Biochemist: The target is a Ner winged helix-turn-helix DNA-binding domain-containing protein from Azospirillum, possibly just one domain of it: MAKPVVPLDPADRRDWVISALRRKGSSMRQIAFQIGVCPQAVAQALHLPSARIEAALAEKLELAVQDLFPERYRADGTRLCRTRLPDRKAA

The starting nanobody, numbered sequentially along its chain: EVKLVESGGGLVQPGGSLRLSCAASGSIFSLDEMGWYRQTPGKQRDLVADITIRGYIYYGDSVKGRFTISRDNTKNTVYLQMNSLKPEDTAVYYCYGEDDDLQEYWGQGTQVTVSS

Structure prediction before any mutation:
Amino acid sequence: MAKPVVPLDPADRRDWVISALRRKGSSMRQIAFQIGVCPQAVAQALHLPSARIEAALAEKLELAVQDLFPERYRADGTRLCRTRLPDRKAA
Amino acid sequence: EVKLVESGGGLVQPGGSLRLSCAASGSIFSLDEMGWYRQTPGKQRDLVADITIRGYIYYGDSVKGRFTISRDNTKNTVYLQMNSLKPEDTAVYYCYGEDDDLQEYWGQGTQVTVSS
């Protein structure tokens, strides 16, 4: 397989990431240890944006971060600015 | 809380088959990841196979094509069908599980011995 297809659905993506990390000899717990955060923070990054954890996951998986989280990054890798969730929606 | 109970180990001749089972009890929610590690004396545990709750599967290179992992989410049970067994598959096999907070759960292990 030349390129993996990362699921867009958050629950499927979580499971995909779990399995993909195992193929790289790692795990979400190992990522947490390596970057100095608690395991729950890594699990949460699959639901709530965290640039640091996203980068660590992408690096281990040998993916561009925009390929792992396409809804959080532009195609050129520029992070979309999302500091707050929905309270900025037009009524 | 969550307790993992393995079964199905034993002694088998080279080329034979065994089926391991591991049931999670003491919890009503499913484990996001379940799988099997194996360990020989003096070595670290090696990941044999792993399956997520949505069915994503990993196999270690030494068992790919010979072993099949599956799970029954309604029973919180993971299975490992081991075919074409070789002497180098001899190890203690540990059931492994991980919940959605990444808490680890381990079984006590079951011995698999492949010998003539």
């Amino acid at each position: 397989m030349a390129k993996p297809v990362v699921p867009l659905d958050p629950a499927d993506r979580r499971d995909w990431v779990i399995s993909a990390l195992r193929r790289k000899g790692s795990s979400m717990r190992q990522i947490a240890f390596q970057i100095g955060v608690c395991p729950q923070a890594v699990a949460q990054a699959l639901h709530l944006p965290s640039a640091r954890i996203e980068a660590a996951l992408a690096e281990k998986l040998e993916l561009a971060v925009q390929d792992l989280f396409p809804e959080r990054y532009r195609a050129d890798g520029t992070r979309l600015c999302r500091t707050r969730l929905p309270d900025r929606k037009a009524a | 809380e969550v307790k993992l109970v393995e079964s199905g180990g034993g002694l088998v001749q080279p080329g034979g088959s065994l089926r391991l089972s591991c049931a999670a009890s003491g919890s009503i929610f499913s484990l996001d990841e379940m799988g099997w590690y194996r360990q020989t004396p003096g070595k670290q545990r090696d990941l044999v196979a792993d399956i997520t709750i949505r069915g994503y599967i990993y196999y270690g290179d030494s068992v790919k094509g010979r072993f099949t992992i599956s799970r029954d989410n309604t029973k919180n049970t993971v299975y490992l069908q081991m075919n074409s067994l070789k002497p180098e598959d001899t190890a203690v096999y540990y059931c492994y599980g991980e919940d959605d907070d990444l808490q680890e759960y381990w079984g006590q292990g079951t011995q698999v011995t492949v010998s003539s």

Structural biologist: All structures and binding outcomes here are computer predictions, not measurements.

Biochemist: Does D50F, in the binder's CDR2, weaken binding?

Structural biologist: Yes, predicted binding falls sharply. D50 only grazes the target's I18 and R22, but with phenylalanine the model finds no reliable way to dock the binder. A bulky ring may crowd this spot, and it removes a negative charge near an arginine.

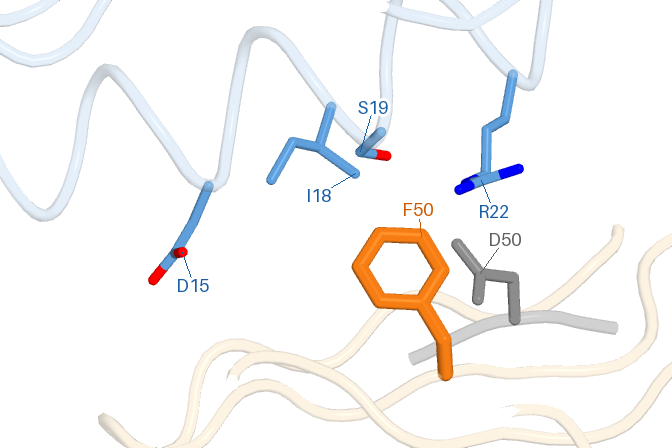
D50F near target D15, I18, S19 and R22, with the old side chain gray, the new one orange and target residues blue. Throughout, dashed lines are the polar contacts of just the one model drawn; the text goes by what most predictions agree on, which may be fewer bonds.

Biochemist: Is L102Y, in CDR3, harmful or helpful to the complex?

Structural biologist: Very harmful, in the prediction. L102 nestles against the target's M28, R29, P39 and A43, and its backbone hydrogen-bonds to R29. The tyrosine variant has no dependable placement, perhaps because its ring is too large for that niche.

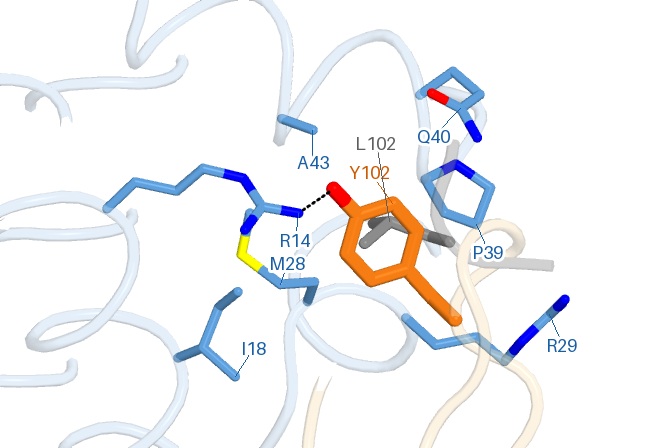
L102Y with target M28, R29, P39 and A43.

Biochemist: True or false: T52S, in CDR2, would cost the binder some binding.

Structural biologist: True, and the predicted loss is large. T52 hydrogen-bonds to the target's D15 and rests against D15 and I18. Serine keeps the hydroxyl, yet the docking becomes uncertain. I infer that threonine's methyl matters, either touching I18 or orienting the hydroxyl.

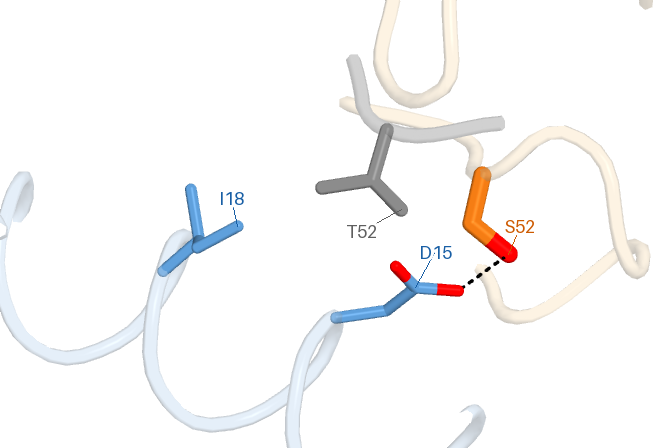
T52S beside target D15 and I18.

Biochemist: Is E98L, in CDR3, harmful or helpful?

Structural biologist: Very harmful, going by the model. E98 forms a salt bridge with the target's R22 and lies against R29. With leucine, no trustworthy complex emerges. A sizable greasy side chain may sit badly between those arginines, though this can't separate poor fit from lost charge.

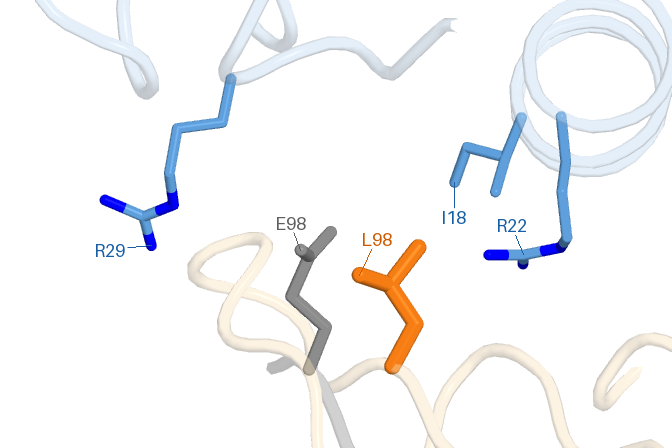
E98L with target I18, R22 and R29.

Biochemist: Does L102N weaken binding?

Structural biologist: Yes, the model expects a steep drop and cannot settle on an arrangement. Asparagine is close to leucine in size but polar, so it probably makes a poor partner for the target's M28, P39 and A43. Alongside the tyrosine result, that suggests both shape and hydrophobicity count.

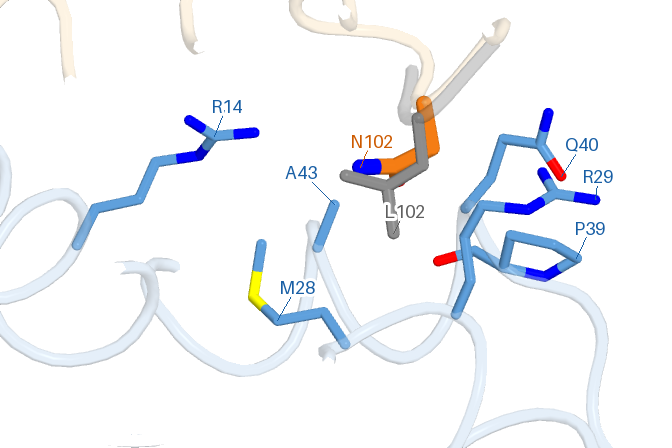
L102N laid onto the earlier design's pose, near target M28, R29, P39 and A43.

Biochemist: Is D100Y, in CDR3, harmful or helpful to the complex?

Structural biologist: Helpful, with a large predicted gain. D100 offers just a backbone hydrogen bond to the target's R14. Tyrosine keeps that, lies against R14 and H47, and hydrogen-bonds to H47. Aromatic rings pair well with arginine's flat end, so the added contact plausibly explains the gain. This variant becomes the template.

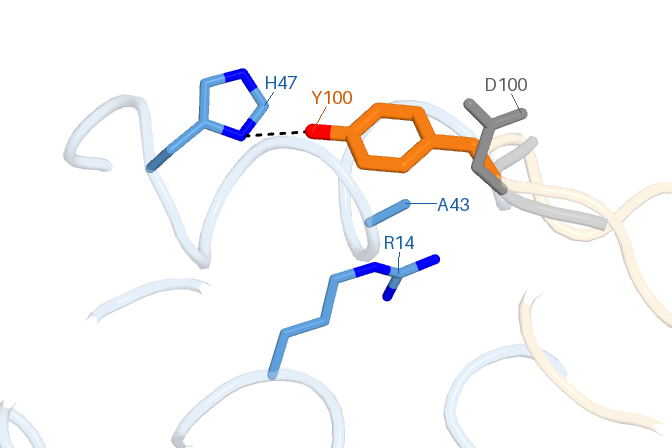
D100Y with target R14, A43 and H47.

Biochemist: True or false: I57Y, in CDR2, would cost this template some binding.

Structural biologist: True, much of the predicted binding goes. I57 hydrogen-bonds to the target's S19 through its backbone, which tyrosine could also do, yet the variant can't be placed with confidence. That contact doesn't explain the loss.

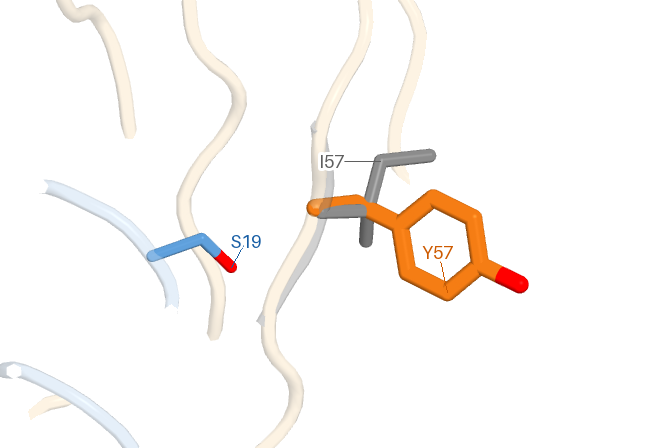
I57Y laid onto the earlier design's pose, beside target S19.

Biochemist: Is E98R harmful or helpful?

Structural biologist: Strongly harmful, as computed, with no convincing docked structure. Glutamate's salt bridge to the target's R22 gives way to a long, positive side chain beside R22 and R29. Repulsion and crowding are both plausible.

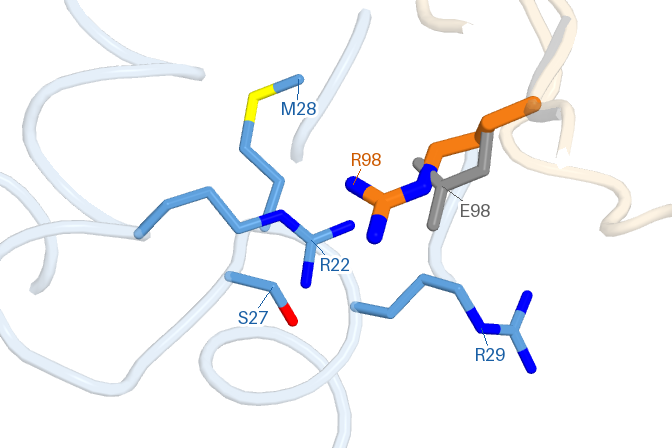
E98R laid onto the earlier design's pose, near target R22, S27, M28 and R29.

Biochemist: Does Y96I, at the base of CDR3, weaken binding?

Structural biologist: Yes, greatly, in the model. Y96 hydrogen-bonds to the target's R22, which isoleucine's side chain cannot do, and the binding mode becomes unclear. The ring may also support neighboring binder residues, so I wouldn't blame the hydrogen bond alone.

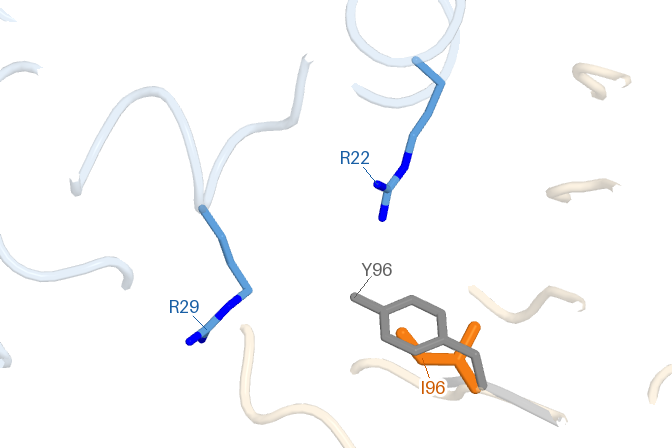
Y96I laid onto the earlier design's pose, near target R22 and R29.

Biochemist: Is Y56L, in CDR2, harmful or helpful to the complex?

Structural biologist: Harmful, by a wide predicted margin. Y56 lies against the target's D15 and W16. Leucine ends up elsewhere, touching G25, S26 and Q30, with a backbone hydrogen bond to Q30. The binder also loses L47's contact with target R22, and the salt bridges from D50 to R22 and from R54 to target D9. The aromatic ring seems to help hold the binder in register.

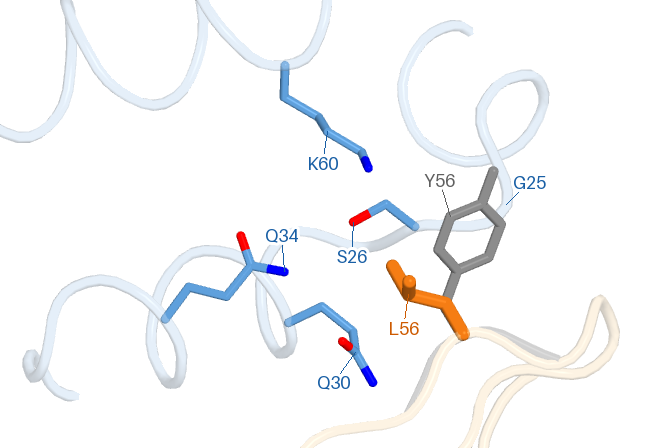
Y56L with the old binder laid onto the new pose, near target G25, S26 and Q30.

Biochemist: True or false: R54H, also in CDR2, would cost some binding.

Structural biologist: True, the computed loss is severe. R54 forms salt bridges with the target's D9 and D12, touches A11, D12 and D15, and hydrogen-bonds to D15 through its backbone. Histidine yields no reliable complex. Shorter and mostly uncharged, it presumably cannot serve this acidic patch.

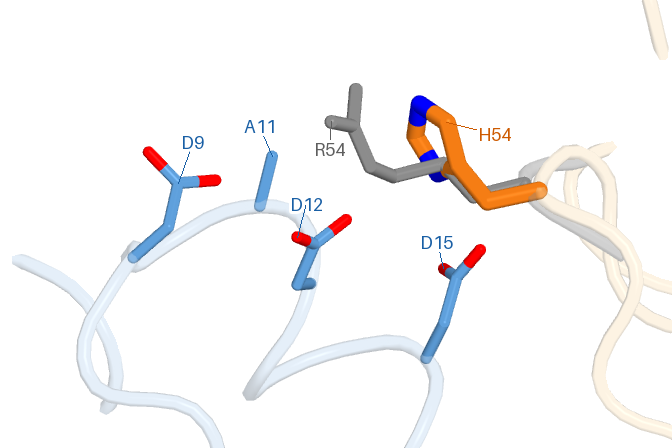
R54H with target D9, A11, D12 and D15.

Biochemist: Is T52H harmful or helpful?

Structural biologist: Very harmful, the prediction says, and the docking is unresolved. Histidine can hydrogen-bond, but its ring probably cannot reproduce threonine's fit against the target's D15 and I18. Both a smaller and a larger replacement fare badly, which suggests a snug site.

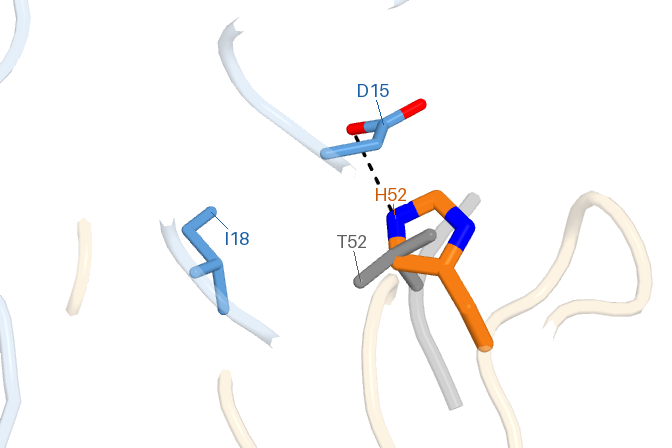
T52H beside target D15 and I18.

Biochemist: Does L102Y weaken binding now that the template carries Y100?

Structural biologist: Yes, the predicted drop is again large, with no credible placement. Y100 evidently cannot make up for disturbing leucine's fit among the target's M28, R29, P39 and A43.

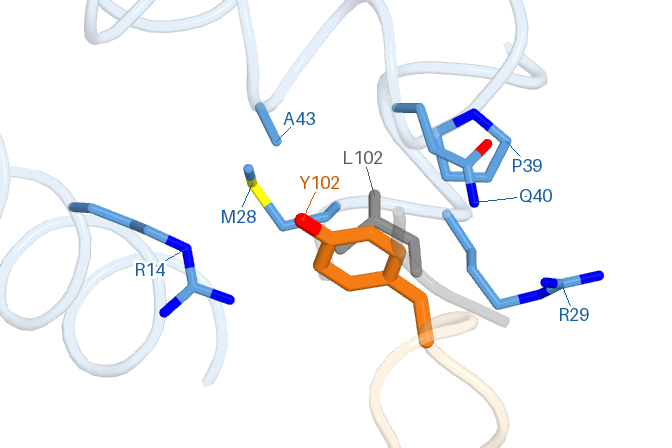
L102Y with target R14, M28, R29, P39 and A43.

Biochemist: Is I53L, in CDR2, harmful or helpful to the complex?

Structural biologist: Neither; it's predicted to be roughly neutral. I53 just brushes the target's D15, while L53 makes a backbone hydrogen bond to it. That bond needs no particular side chain and brings no clear benefit here. The template keeps isoleucine.

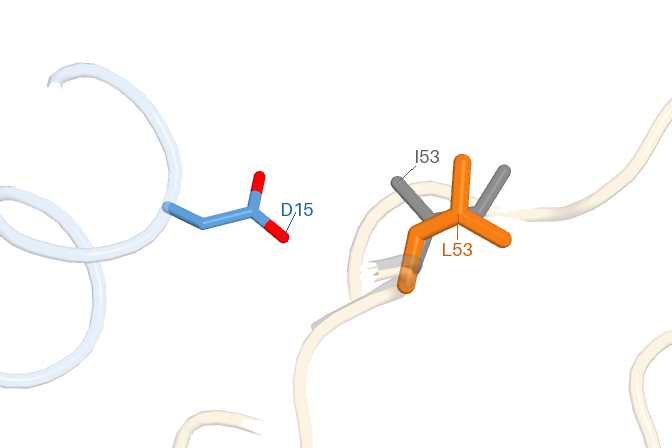
I53L beside target D15.

Biochemist: True or false: E33D, in CDR1, would cost some binding.

Structural biologist: True, a great deal is lost in the model. E33 touches the target's I18 and forms a salt bridge with R22. With aspartate the binder docks differently, and D33 hydrogen-bonds to target S27 and lies against R29. The charge is unchanged, so glutamate's extra reach is probably what matters.

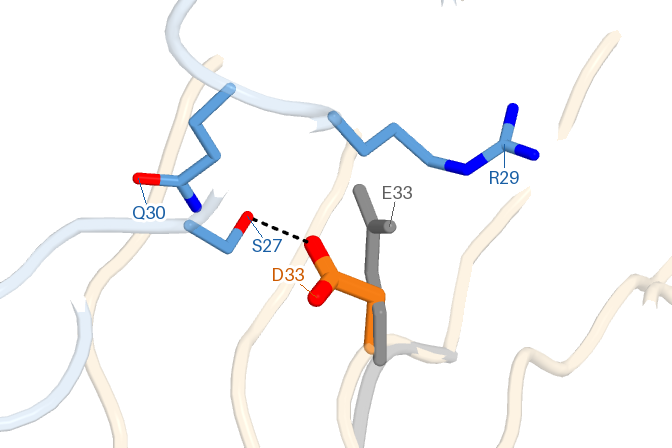
E33D with the old binder laid onto the new pose, near target S27, R29 and Q30.

Biochemist: Is D101W, in CDR3, harmful or helpful?

Structural biologist: Helpful, a plain predicted gain. D101 touches only the target's Q40, whereas tryptophan spreads over Q40, A43 and Q44. Elsewhere, binder I53 gains a backbone hydrogen bond to target D15, and Y96 loses its bond to target R22. Covering more of the helix surface is the likely benefit. The template now carries both Y100 and W101.

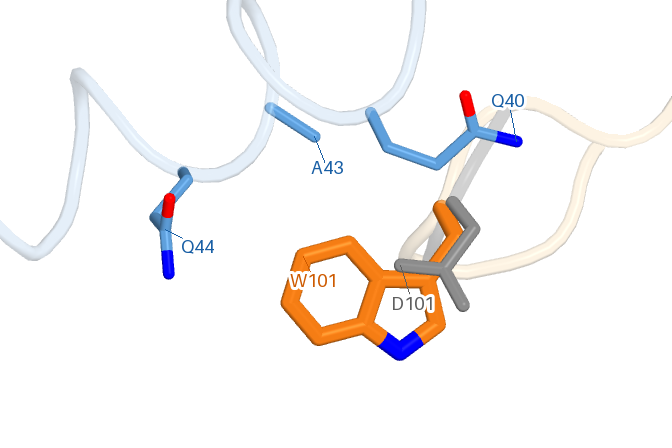
D101W with target Q40, A43 and Q44.

Biochemist: Does I57P weaken binding?

Structural biologist: Yes, sharply, as modelled. In this template, I57's backbone hydrogen-bonds to the target's S19 and R23, while proline keeps no lasting contact. Binder D50 gains contact with target R22, but D32 slips off target R14, Y56 leaves W16, and R54 loses its salt bridge to D9. Proline lacks a backbone NH and restricts the chain, so it may distort CDR2.

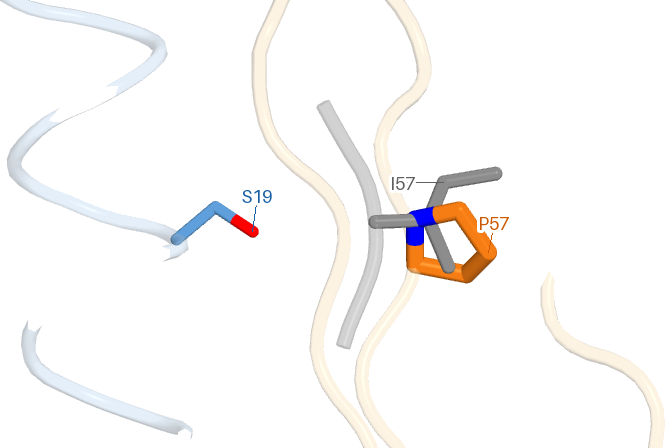
I57P beside target S19.

Biochemist: Is E98T harmful or helpful to the complex?

Structural biologist: Neither; predicted binding is about the same. Threonine gives up the salt bridge to the target's R22 and the contact with R29, making no stable contact itself, while binder Y96 regains its hydrogen bond to R22. So that salt bridge looks dispensable, at least in this template. Leucine and arginine, tried on earlier templates, may suffer more from what they introduce than from what they remove. The template keeps E98.

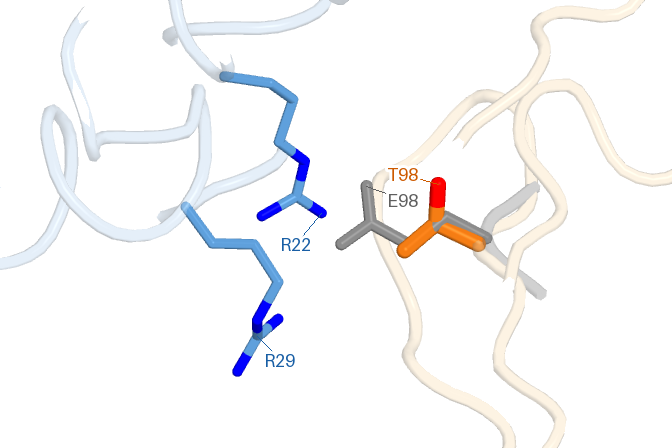
E98T with target R22 and R29.

Biochemist: Which design comes out best overall?

Structural biologist: The one carrying D100Y and D101W. Its predicted binding is far better than the starting design's, though the modelled interface is only moderately confident.

Its sequence: EVKLVESGGGLVQPGGSLRLSCAASGSIFSLDEMGWYRQTPGKQRDLVADITIRGYIYYGDSVKGRFTISRDNTKNTVYLQMNSLKPEDTAVYYCYGEDYWLQEYWGQGTQVTVSS

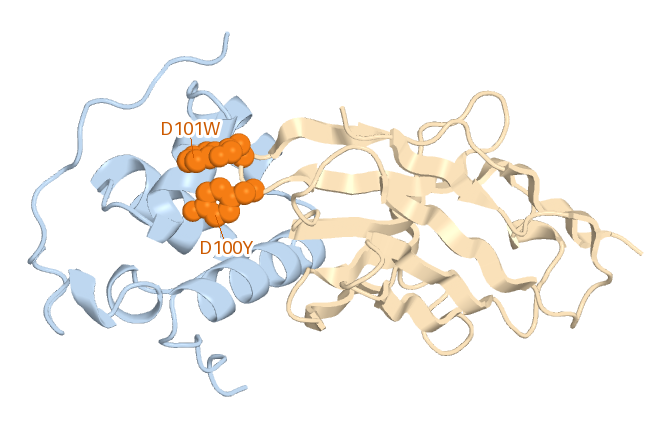
The whole final complex, with the target pale blue, the binder pale orange and the side chains that differ from the start as orange spheres.

Biochemist: What does this target want from a binder?

Structural biologist: The predictions favor aromatic side chains in CDR3: tyrosine at 100 against the target's R14, and tryptophan at 101 across Q40, A43 and Q44. Y100's contacts with target H47 don't persist in the final model, so I'd rely on those less. At 102 they favor leucine, compact and hydrophobic, among M28, R29, P39 and A43.

In CDR2, they favor arginine at 54 for the target's acidic D9 and D12, threonine at 52 against D15 and I18, tyrosine at 56 against W16, and isoleucine at 57, its backbone bonding to S19 and R23.

Around the target's R22, they favor acidic and polar partners: a full-length glutamate at 33, aspartate at 50, tyrosine at 96, and glutamate or threonine at 98. Binder D32 and E104 pair with target R14 and R29, and Y37, L47 and Y58 also meet R22, but none of these is tested by mutation.

The predictions argue against bulky rings at binder positions 50, 52, 57 and 102, proline at 57, asparagine at 102, and leucine or arginine at 98. They also warn against trimming side chains that already fit, even by changes as mild as T52S or E33D.